# Nanobody substitutions against a Piscirickettsiaceae transporter

The starting design is a 122-residue nanobody that lies mostly against the strands of a Piscirickettsiaceae transporter, or possibly one domain of it. The structures and binding effects described here may be plausible, but all are computed and none is measured.

Target sequence: MAIQMIQKSLLTMKKFKSALPSALLLIYFHPTLAWTAETEAQILLGGFYASGQSDITASSDSEVIGLPIGLNVQKGRWSGSVLTSYLNAYRKDDTLTNQSVSGIGDTFITLGYDLTQMPWITLSLNHKIPTGSVEKGLSTGEADTGVQLDYFNTLSTSNSVFASVGYKSVGRVSGVAMQDPMNASAGMSHFLTKSVYIGGSIDYNESIYKELKDTTGVSLFSGISLSKRHQLLLTTYYDNTDSYQISANISIALFD

Starting nanobody: QVQLQESGGGLVQAGGSLRLSCAASGTTRRIIVMGWYRQAPGKEREFVATINSNGGTDYADSVKGRFTISRDNAKNTVYLQMNSLKPEDTAVYYCAVHKMQLRAYGLFYLYWGQGTQVTVSS

Modelled complex:
Amino acid sequence: MAIQMIQKSLLTMKKFKSALPSALLLIYFHPTLAWTAETEAQILLGGFYASGQSDITASSDSEVIGLPIGLNVQKGRWSGSVLTSYLNAYRKDDTLTNQSVSGIGDTFITLGYDLTQMPWITLSLNHKIPTGSVEKGLSTGEADTGVQLDYFNTLSTSNSVFASVGYKSVGRVSGVAMQDPMNASAGMSHFLTKSVYIGGSIDYNESIYKELKDTTGVSLFSGISLSKRHQLLLTTYYDNTDSYQISANISIALFD
Amino acid sequence: QVQLQESGGGLVQAGGSLRLSCAASGTTRRIIVMGWYRQAPGKEREFVATINSNGGTDYADSVKGRFTISRDNAKNTVYLQMNSLKPEDTAVYYCAVHKMQLRAYGLFYLYWGQGTQVTVSS
Repeated sequence: MAIQMIQKSLLTMKKFKSALPSALLLIYFHPTLAWTAETEAQILLGGFYASGQSDITASSDSEVIGLPIGLNVQKGRWSGSVLTSYLNAYRKDDTLTNQSVSGIGDTFITLGYDLTQMPWITLSLNHKIPTGSVEKGLSTGEADTGVQLDYFNTLSTSNSVFASVGYKSVGRVSGVAMQDPMNASAGMSHFLTKSVYIGGSIDYNESIYKELKDTTGVSLFSGISLSKRHQLLLTTYYDNTDSYQISANISIALFD
Repeated sequence: QVQLQESGGGLVQAGGSLRLSCAASGTTRRIIVMGWYRQAPGKEREFVATINSNGGTDYADSVKGRFTISRDNAKNTVYLQMNSLKPEDTAVYYCAVHKMQLRAYGLFYLYWGQGTQVTVSS
């Protein structure tokens, strides 16, 4: 009896220890493991408010407040990011309840590779992990995988242009009419000072829901260098569905 | 995490020439603009010259025709050739770079060197 119980305990500990190395391998891309003089990392923190149509709520008329948090890492041609949010969402077209829902949203992972430096062209793979609550309607519960191609170039020492095109394969929810959306954007930016830039873009997005409208909108943004480590990004957006978004995000460099 | 090392400053007679260098090291892949700024005692830091990755240049009016900015992309180094120097050019000269960090709406970081003194005697 006692020997068999000891052997079972040892086998359980052995299995647990074996799982720990596997878990550490899954986080091998963790920024602390990649810290070198050749590596950059930033934390992103911010807030947004969105009104109107949203894929987050699967609704044509909602309000969403989000508190995103992210990590971005670059080394050589490679880049990676992880982004999630804490959300509060209210569906204005829900006449049965006057309540919002709150919780963590889905988690987005990106892996990018710079094909060229200038013009700066990057190919990225994007993956959505459905960490949001399906019961609260903050996630589909399905994973998405996509590709993005990004272009950036300078026209002068103070003017730049950019464009992006992407496509994603979305996980399907039974009984919901869904599609694999495209997105595209093009825009430009201008440095007002060495520390402040402004810009704008035209943004096209297909919804993951066939019942929602595809959007064409305009973004306006400003970036402000607050210090060597702190960058502030302010954005506004408005589209053909009378939807809008405002956001403020701070990027904090983890290395000097 | 870009490190900027300036060199080439010093004391020179009016009418003389100096060539400043700024070598960028560390995470340099996404640098989009490099340039020079200067600050004289009791004055605000002012723009001198910039060069983008495609070789496009811009100069302050006070230095046009006398200063030439250039870069060596392979070495991530920017140069400022300063000719026909005047006592008014006396300042600490700073190297600066803009680097793009994030795709979304072009988040840029601004990095500065520690500066190099240029003194032009009359």

Numbering is sequential along each chain, with no antibody scheme. CDR1 reaches the target's E40, D114 and W120, and CDR2 lies along target residues T154 to T157. CDR3 spreads from the target's E40 and Q42 to its aromatic F152, F191 and Y197. Each variant is built on and compared with the reference, the best design so far.

## Y111Q

The binder's Y111, in CDR3, hydrogen-bonds to target E40. With Y111Q, the binder likely ranks far below the reference. The variant has no reliable pose and is dropped. Glutamine can also donate a hydrogen bond, so the tyrosine's reach or rigid ring may be what matters.

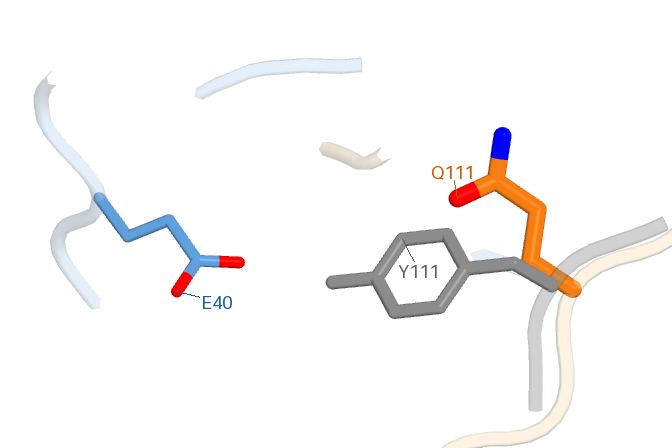
Y111Q laid onto the reference's pose near target E40, with the old side chain gray, the new one orange and target residues blue. These views use one predicted model apiece and draw its polar contacts as dashes; a bond that most other predictions lack is treated as absent in the text.

## I32N

In CDR1, I32 packs against target F152 and T154. Scoring I32N predicts poorer binding, so isoleucine stays. Asparagine keeps T154 but loses F152, and the binder's N52 loses its contacts with target S156 and T157. A polar amide is probably a poor partner for the phenyl ring.

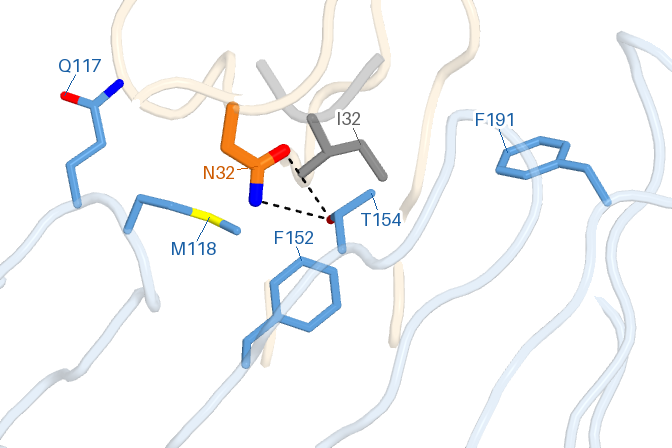
I32N with target Q117, M118, F152, T154 and F191.

## Y105G

The CDR3 residue Y105 rests on target F221 and L233. If Y105G were made, predicted binding would be greatly improved, and this variant becomes the reference. Glycine only grazes the target, but the binder's Q1 and R29 gain hydrogen bonds to target F255 and W120, while its N54 loses some. Local contacts do not explain the gain. Less bulk or a more flexible backbone may let the loop settle.

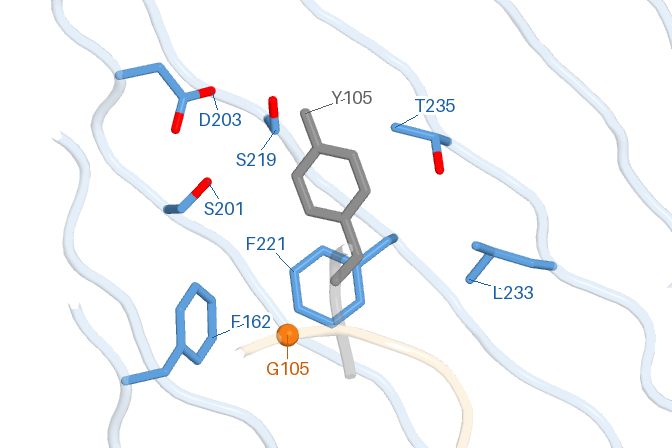
Y105G with target F162, F221, L233 and nearby residues.

## N52H

N52, in CDR2, packs along target T154, S156 and T157, hydrogen-bonding to T154 and the S156 backbone. Bearing N52H, the binder is predicted to bind much less strongly. No dependable pose emerges, and the substitution is discarded. The imidazole ring may be too large for this close approach.

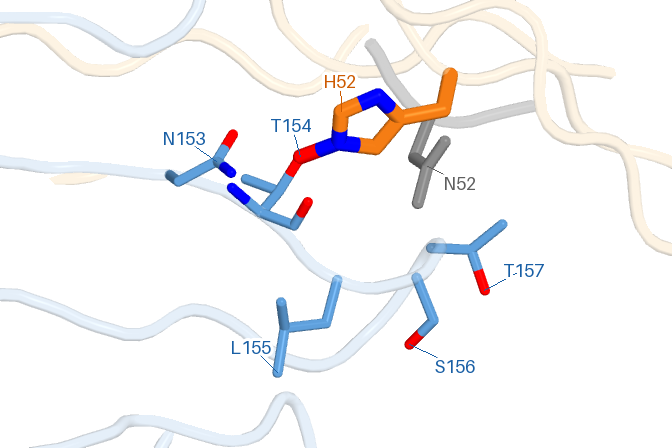
N52H beside target residues N153 to T157.

## D58E, G105N and F108H

D58 in CDR2 touches target T157. In CDR3, G105 makes little contact and F108 sits against target F152, F191 and Y197. The predicted effect of D58E, G105N and F108H together is much weaker binding, so none is kept.

The pose shifts. E58 has no stable contact, N105 meets target F221, and H108 loses target F152 while gaining a backbone hydrogen bond to target Q231. A more polar ring may suit the aromatic patch poorly, but the three effects cannot be separated.

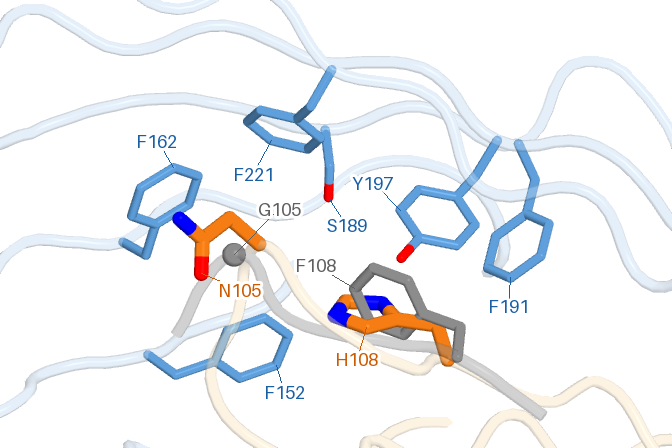
F108H and G105N with target F152, F162, F191, Y197 and F221.

## I51S

I51, in CDR2, only brushes target T157. Introducing I51S lowers the predicted affinity, and the reference stands. Serine is equally peripheral, but the binder's R29 and S53 lose hydrogen bonds to target W120 and T154, while its N54 gains some. Isoleucine may act indirectly, by supporting the loop.

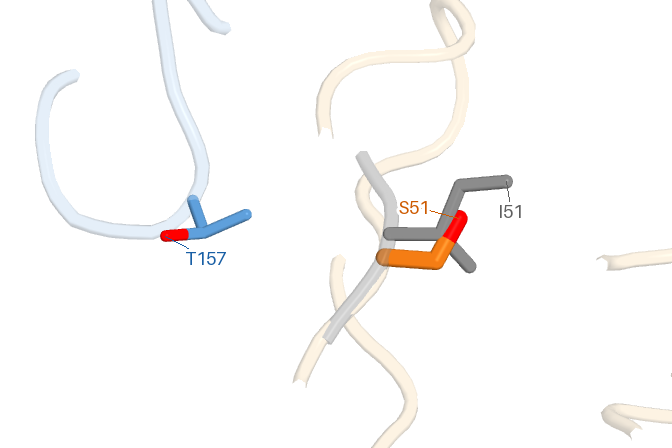
I51S near target T157.

## A104V

A104, in CDR3, packs against target F162. With A104V, the binder likely ranks below the reference, so alanine is retained. Valine keeps F162 and adds target D150, and other CDR3 residues gain contacts too. These gains do not explain the decline, though a branched, nonpolar side chain may sit awkwardly beside the carboxylate.

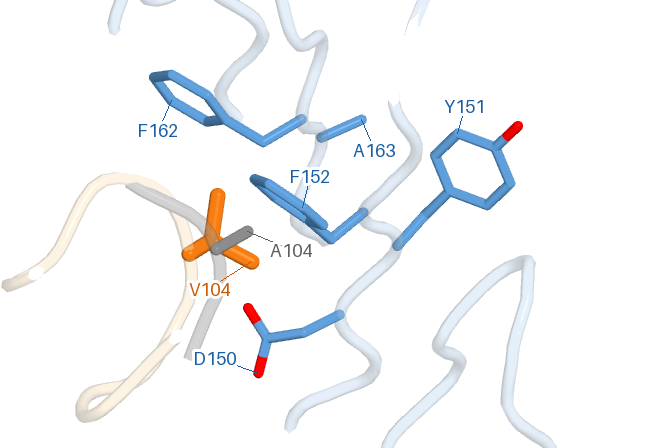
A104V with target D150, F152, F162 and their neighbours.

## Q101L, G105Y and L107P

In CDR3, Q101 hydrogen-bonds to target E40 and Q42, G105 scarcely meets the target, and L107 lies on target L233. Scoring Q101L, G105Y and L107P together predicts far poorer binding. The variant has no trustworthy pose and is set aside. Restoring tyrosine reverses an earlier gain and proline may distort the loop, but no substitution can be blamed alone.

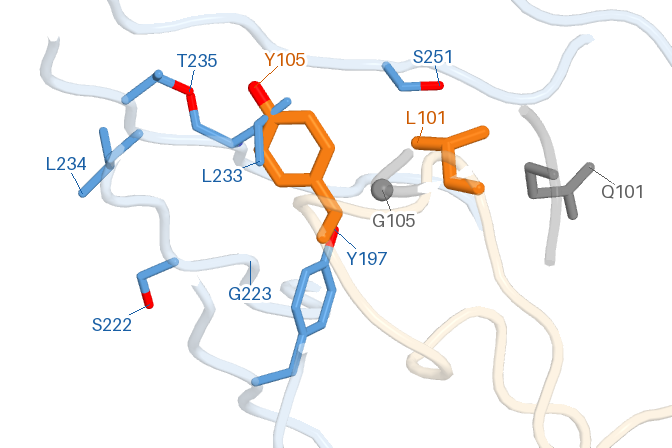
G105Y and Q101L laid onto the reference's pose, with target Y197, L233, T235 and S251 among the residues drawn.

## N52D

The binder's N52 lies along target T154, S156 and T157, with hydrogen bonds to the first two. If N52D were made, binding would be expected to improve, and it enters the reference. Aspartate keeps the packing without those bonds, while the binder's N54 regains hydrogen bonds to target N153 and T154. Unlike histidine, aspartate matches asparagine in size, which may preserve the fit while the neighbouring residue repositions.

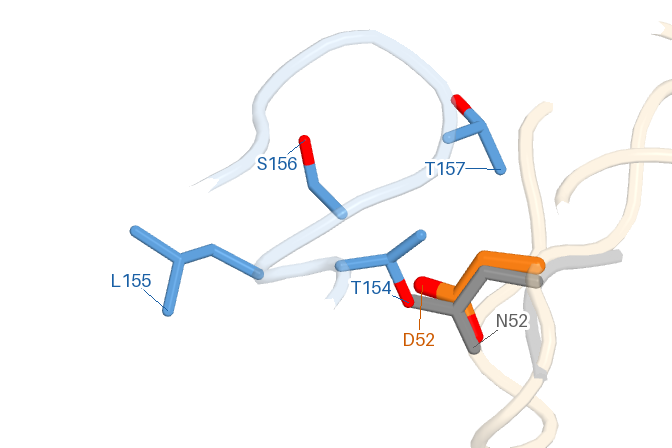
N52D beside target residues T154 to T157.

## D58N

D58, in CDR2, rests against target T157. Bearing D58N, the binder is expected to bind less strongly, so aspartate stays. Asparagine makes the same contact, though the binder's I32 loses target T154. With no salt bridge involved, the contacts leave the preference for aspartate largely unexplained.

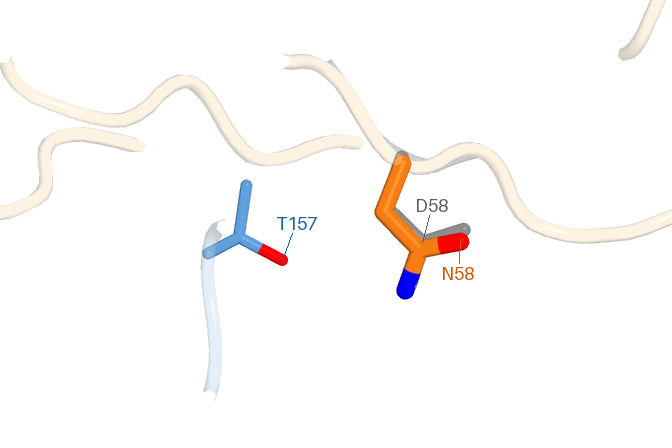
D58N next to target T157.

## I51T, S53R and L102F

In CDR2, I51 grazes target T157, while S53 packs on target M118 and W120 and hydrogen-bonds to target T154. L102 in CDR3 touches target N72. The predicted effect of I51T, S53R and L102F is weaker binding, and all are dropped.

T51 and F102 keep the old contacts. R53 reaches target Q117 but loses the T154 bond, and the binder's R29 loses backbone bonds to target Q117 and W120. Arginine may crowd CDR1, although this variant does not isolate it.

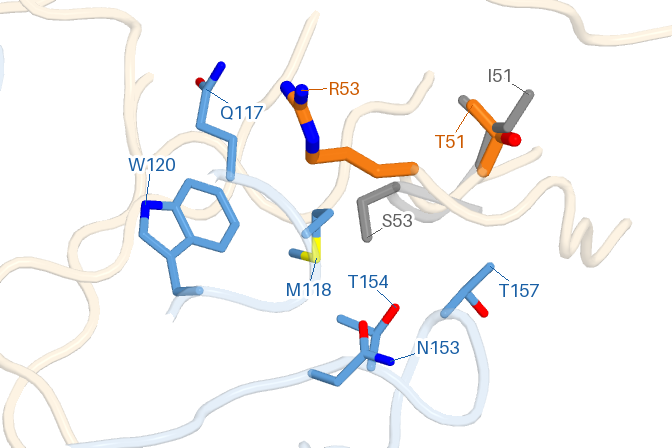
S53R and I51T with target Q117, M118, W120, N153, T154 and T157.

## I31F, I32E and S53T

In CDR1, I31 lightly touches target M118 and W120, and I32 packs on target W120, F152 and T154. S53 in CDR2 meets target M118, W120 and T154. Introducing I31F, I32E and S53T sharply lowers the predicted affinity. The pose is uncertain, and the reference is unchanged. A charge against aromatic rings is a plausible cause, consistent with I32N, but added bulk at binder positions 31 and 53 could contribute.

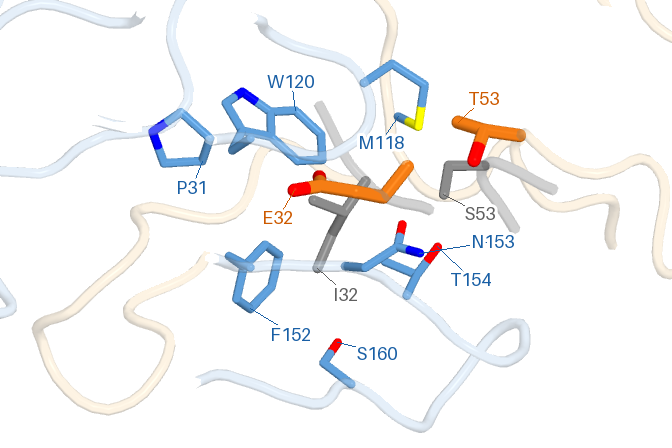
I32E and S53T with target M118, W120, F152, T154 and nearby residues.

## S53R

This variant changes only S53, the CDR2 serine that packs on target M118 and W120 and hydrogen-bonds to target T154. With S53R, the binder likely ranks far below the reference, so serine remains. Arginine bonds to the target's Q117 backbone but gives up W120 and T154, and the binder's R29 again loses its backbone bonds. The site appears to need a small side chain. The milder loss with I51T and L102F present is unexplained.

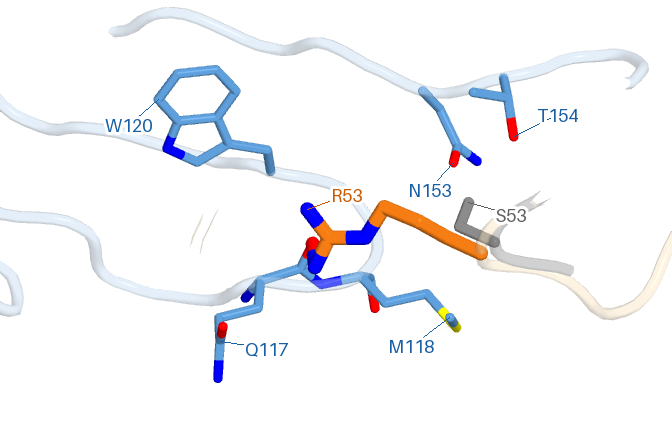
S53R with target Q117, M118, W120, N153 and T154.

## V33I, Q101L and R103P

V33 in CDR1 touches target T157. In CDR3, Q101 hydrogen-bonds to target E40 and Q42, while R103 forms a salt bridge with target D150 and contacts target T122, S124 and Q148. Scoring V33I, Q101L and R103P together predicts better binding, and all three join the reference.

I33 now also reaches target F191, L101 packs on target Q42, and P103 rests on target D150. Extra nonpolar packing and a stiffer loop may outweigh the lost polar bonds, but the credit belongs to the set. Q101L is evidently tolerated in this combination.

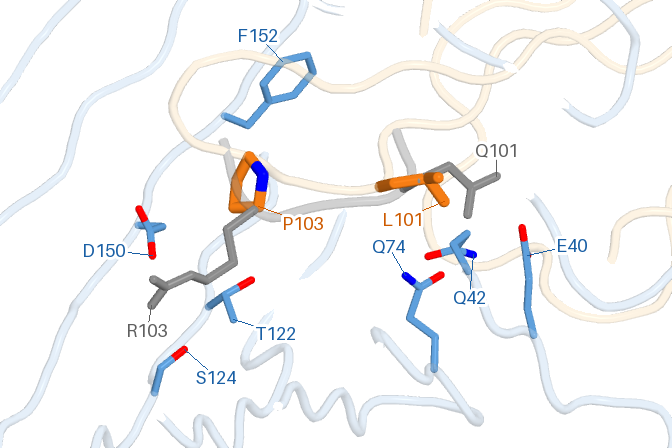
R103P and Q101L with target E40, Q42, T122, S124, D150 and nearby residues.

## D52L, S53L and T57S

In CDR2, D52 lies along target T154, S156 and T157, bonding to the T157 backbone. S53 packs on target M118 and W120 and bonds to target T154, while T57 skims target T157. If D52L, S53L and T57S were made, predicted binding would be compromised, so they are not adopted.

The leucines keep the packing but lose the hydrogen bonds, and S57 remains marginal. The binder's N54 also loses bonds to target N153 and T154. This stretch seems to prefer small polar partners, though no substitution is isolated.

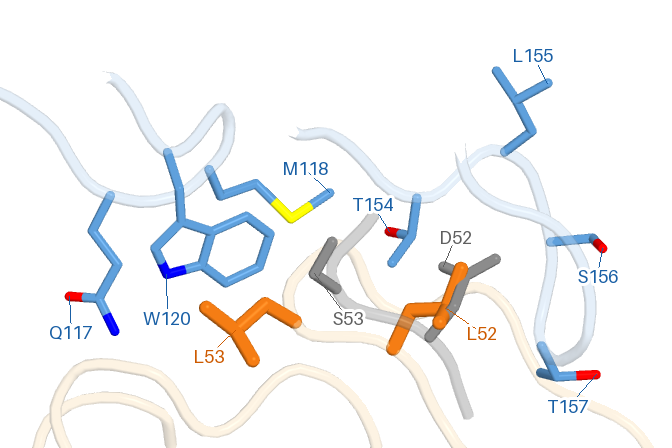
D52L and S53L with target Q117, M118, W120 and T154 to T157.

## The resulting design

The best design carries V33I, N52D, Q101L, R103P and Y105G. It is predicted to bind far better than the start, with a confidently modelled interface.

Final nanobody: QVQLQESGGGLVQAGGSLRLSCAASGTTRRIIIMGWYRQAPGKEREFVATIDSNGGTDYADSVKGRFTISRDNAKNTVYLQMNSLKPEDTAVYYCAVHKMLLPAGGLFYLYWGQGTQVTVSS

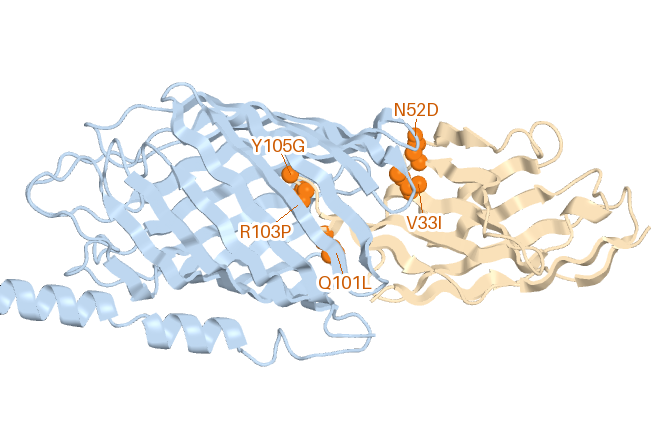
The final complex, with the target pale blue, the binder pale orange and the side chains that differ from the start as orange spheres.

## What the target wants

The predictions favor nonpolar side chains against the target's W120, F152, F191 and Y197, supplied by binder I32, I33, M100 and F108. Along target N153 to T157, they favor compact polar residues: the binder's D52, S53, N54 and D58, with I51 beside them. Target E40 is held by binder T27, K99 and Y111, of which only the tyrosine is tested. The binder's R30 salt bridge to target D114 and its Y109 bonds to target S251 persist, also untested.

In CDR3, the predictions favor alanine at 104 and glycine at 105, with L101 and P103 supported only as a set with I33. They argue against polar or charged residues at binder position 32, bulk at 52 and 53, and glutamine in place of Y111. Extra contacts alone are a poor guide, since A104V adds them and is predicted to weaken binding.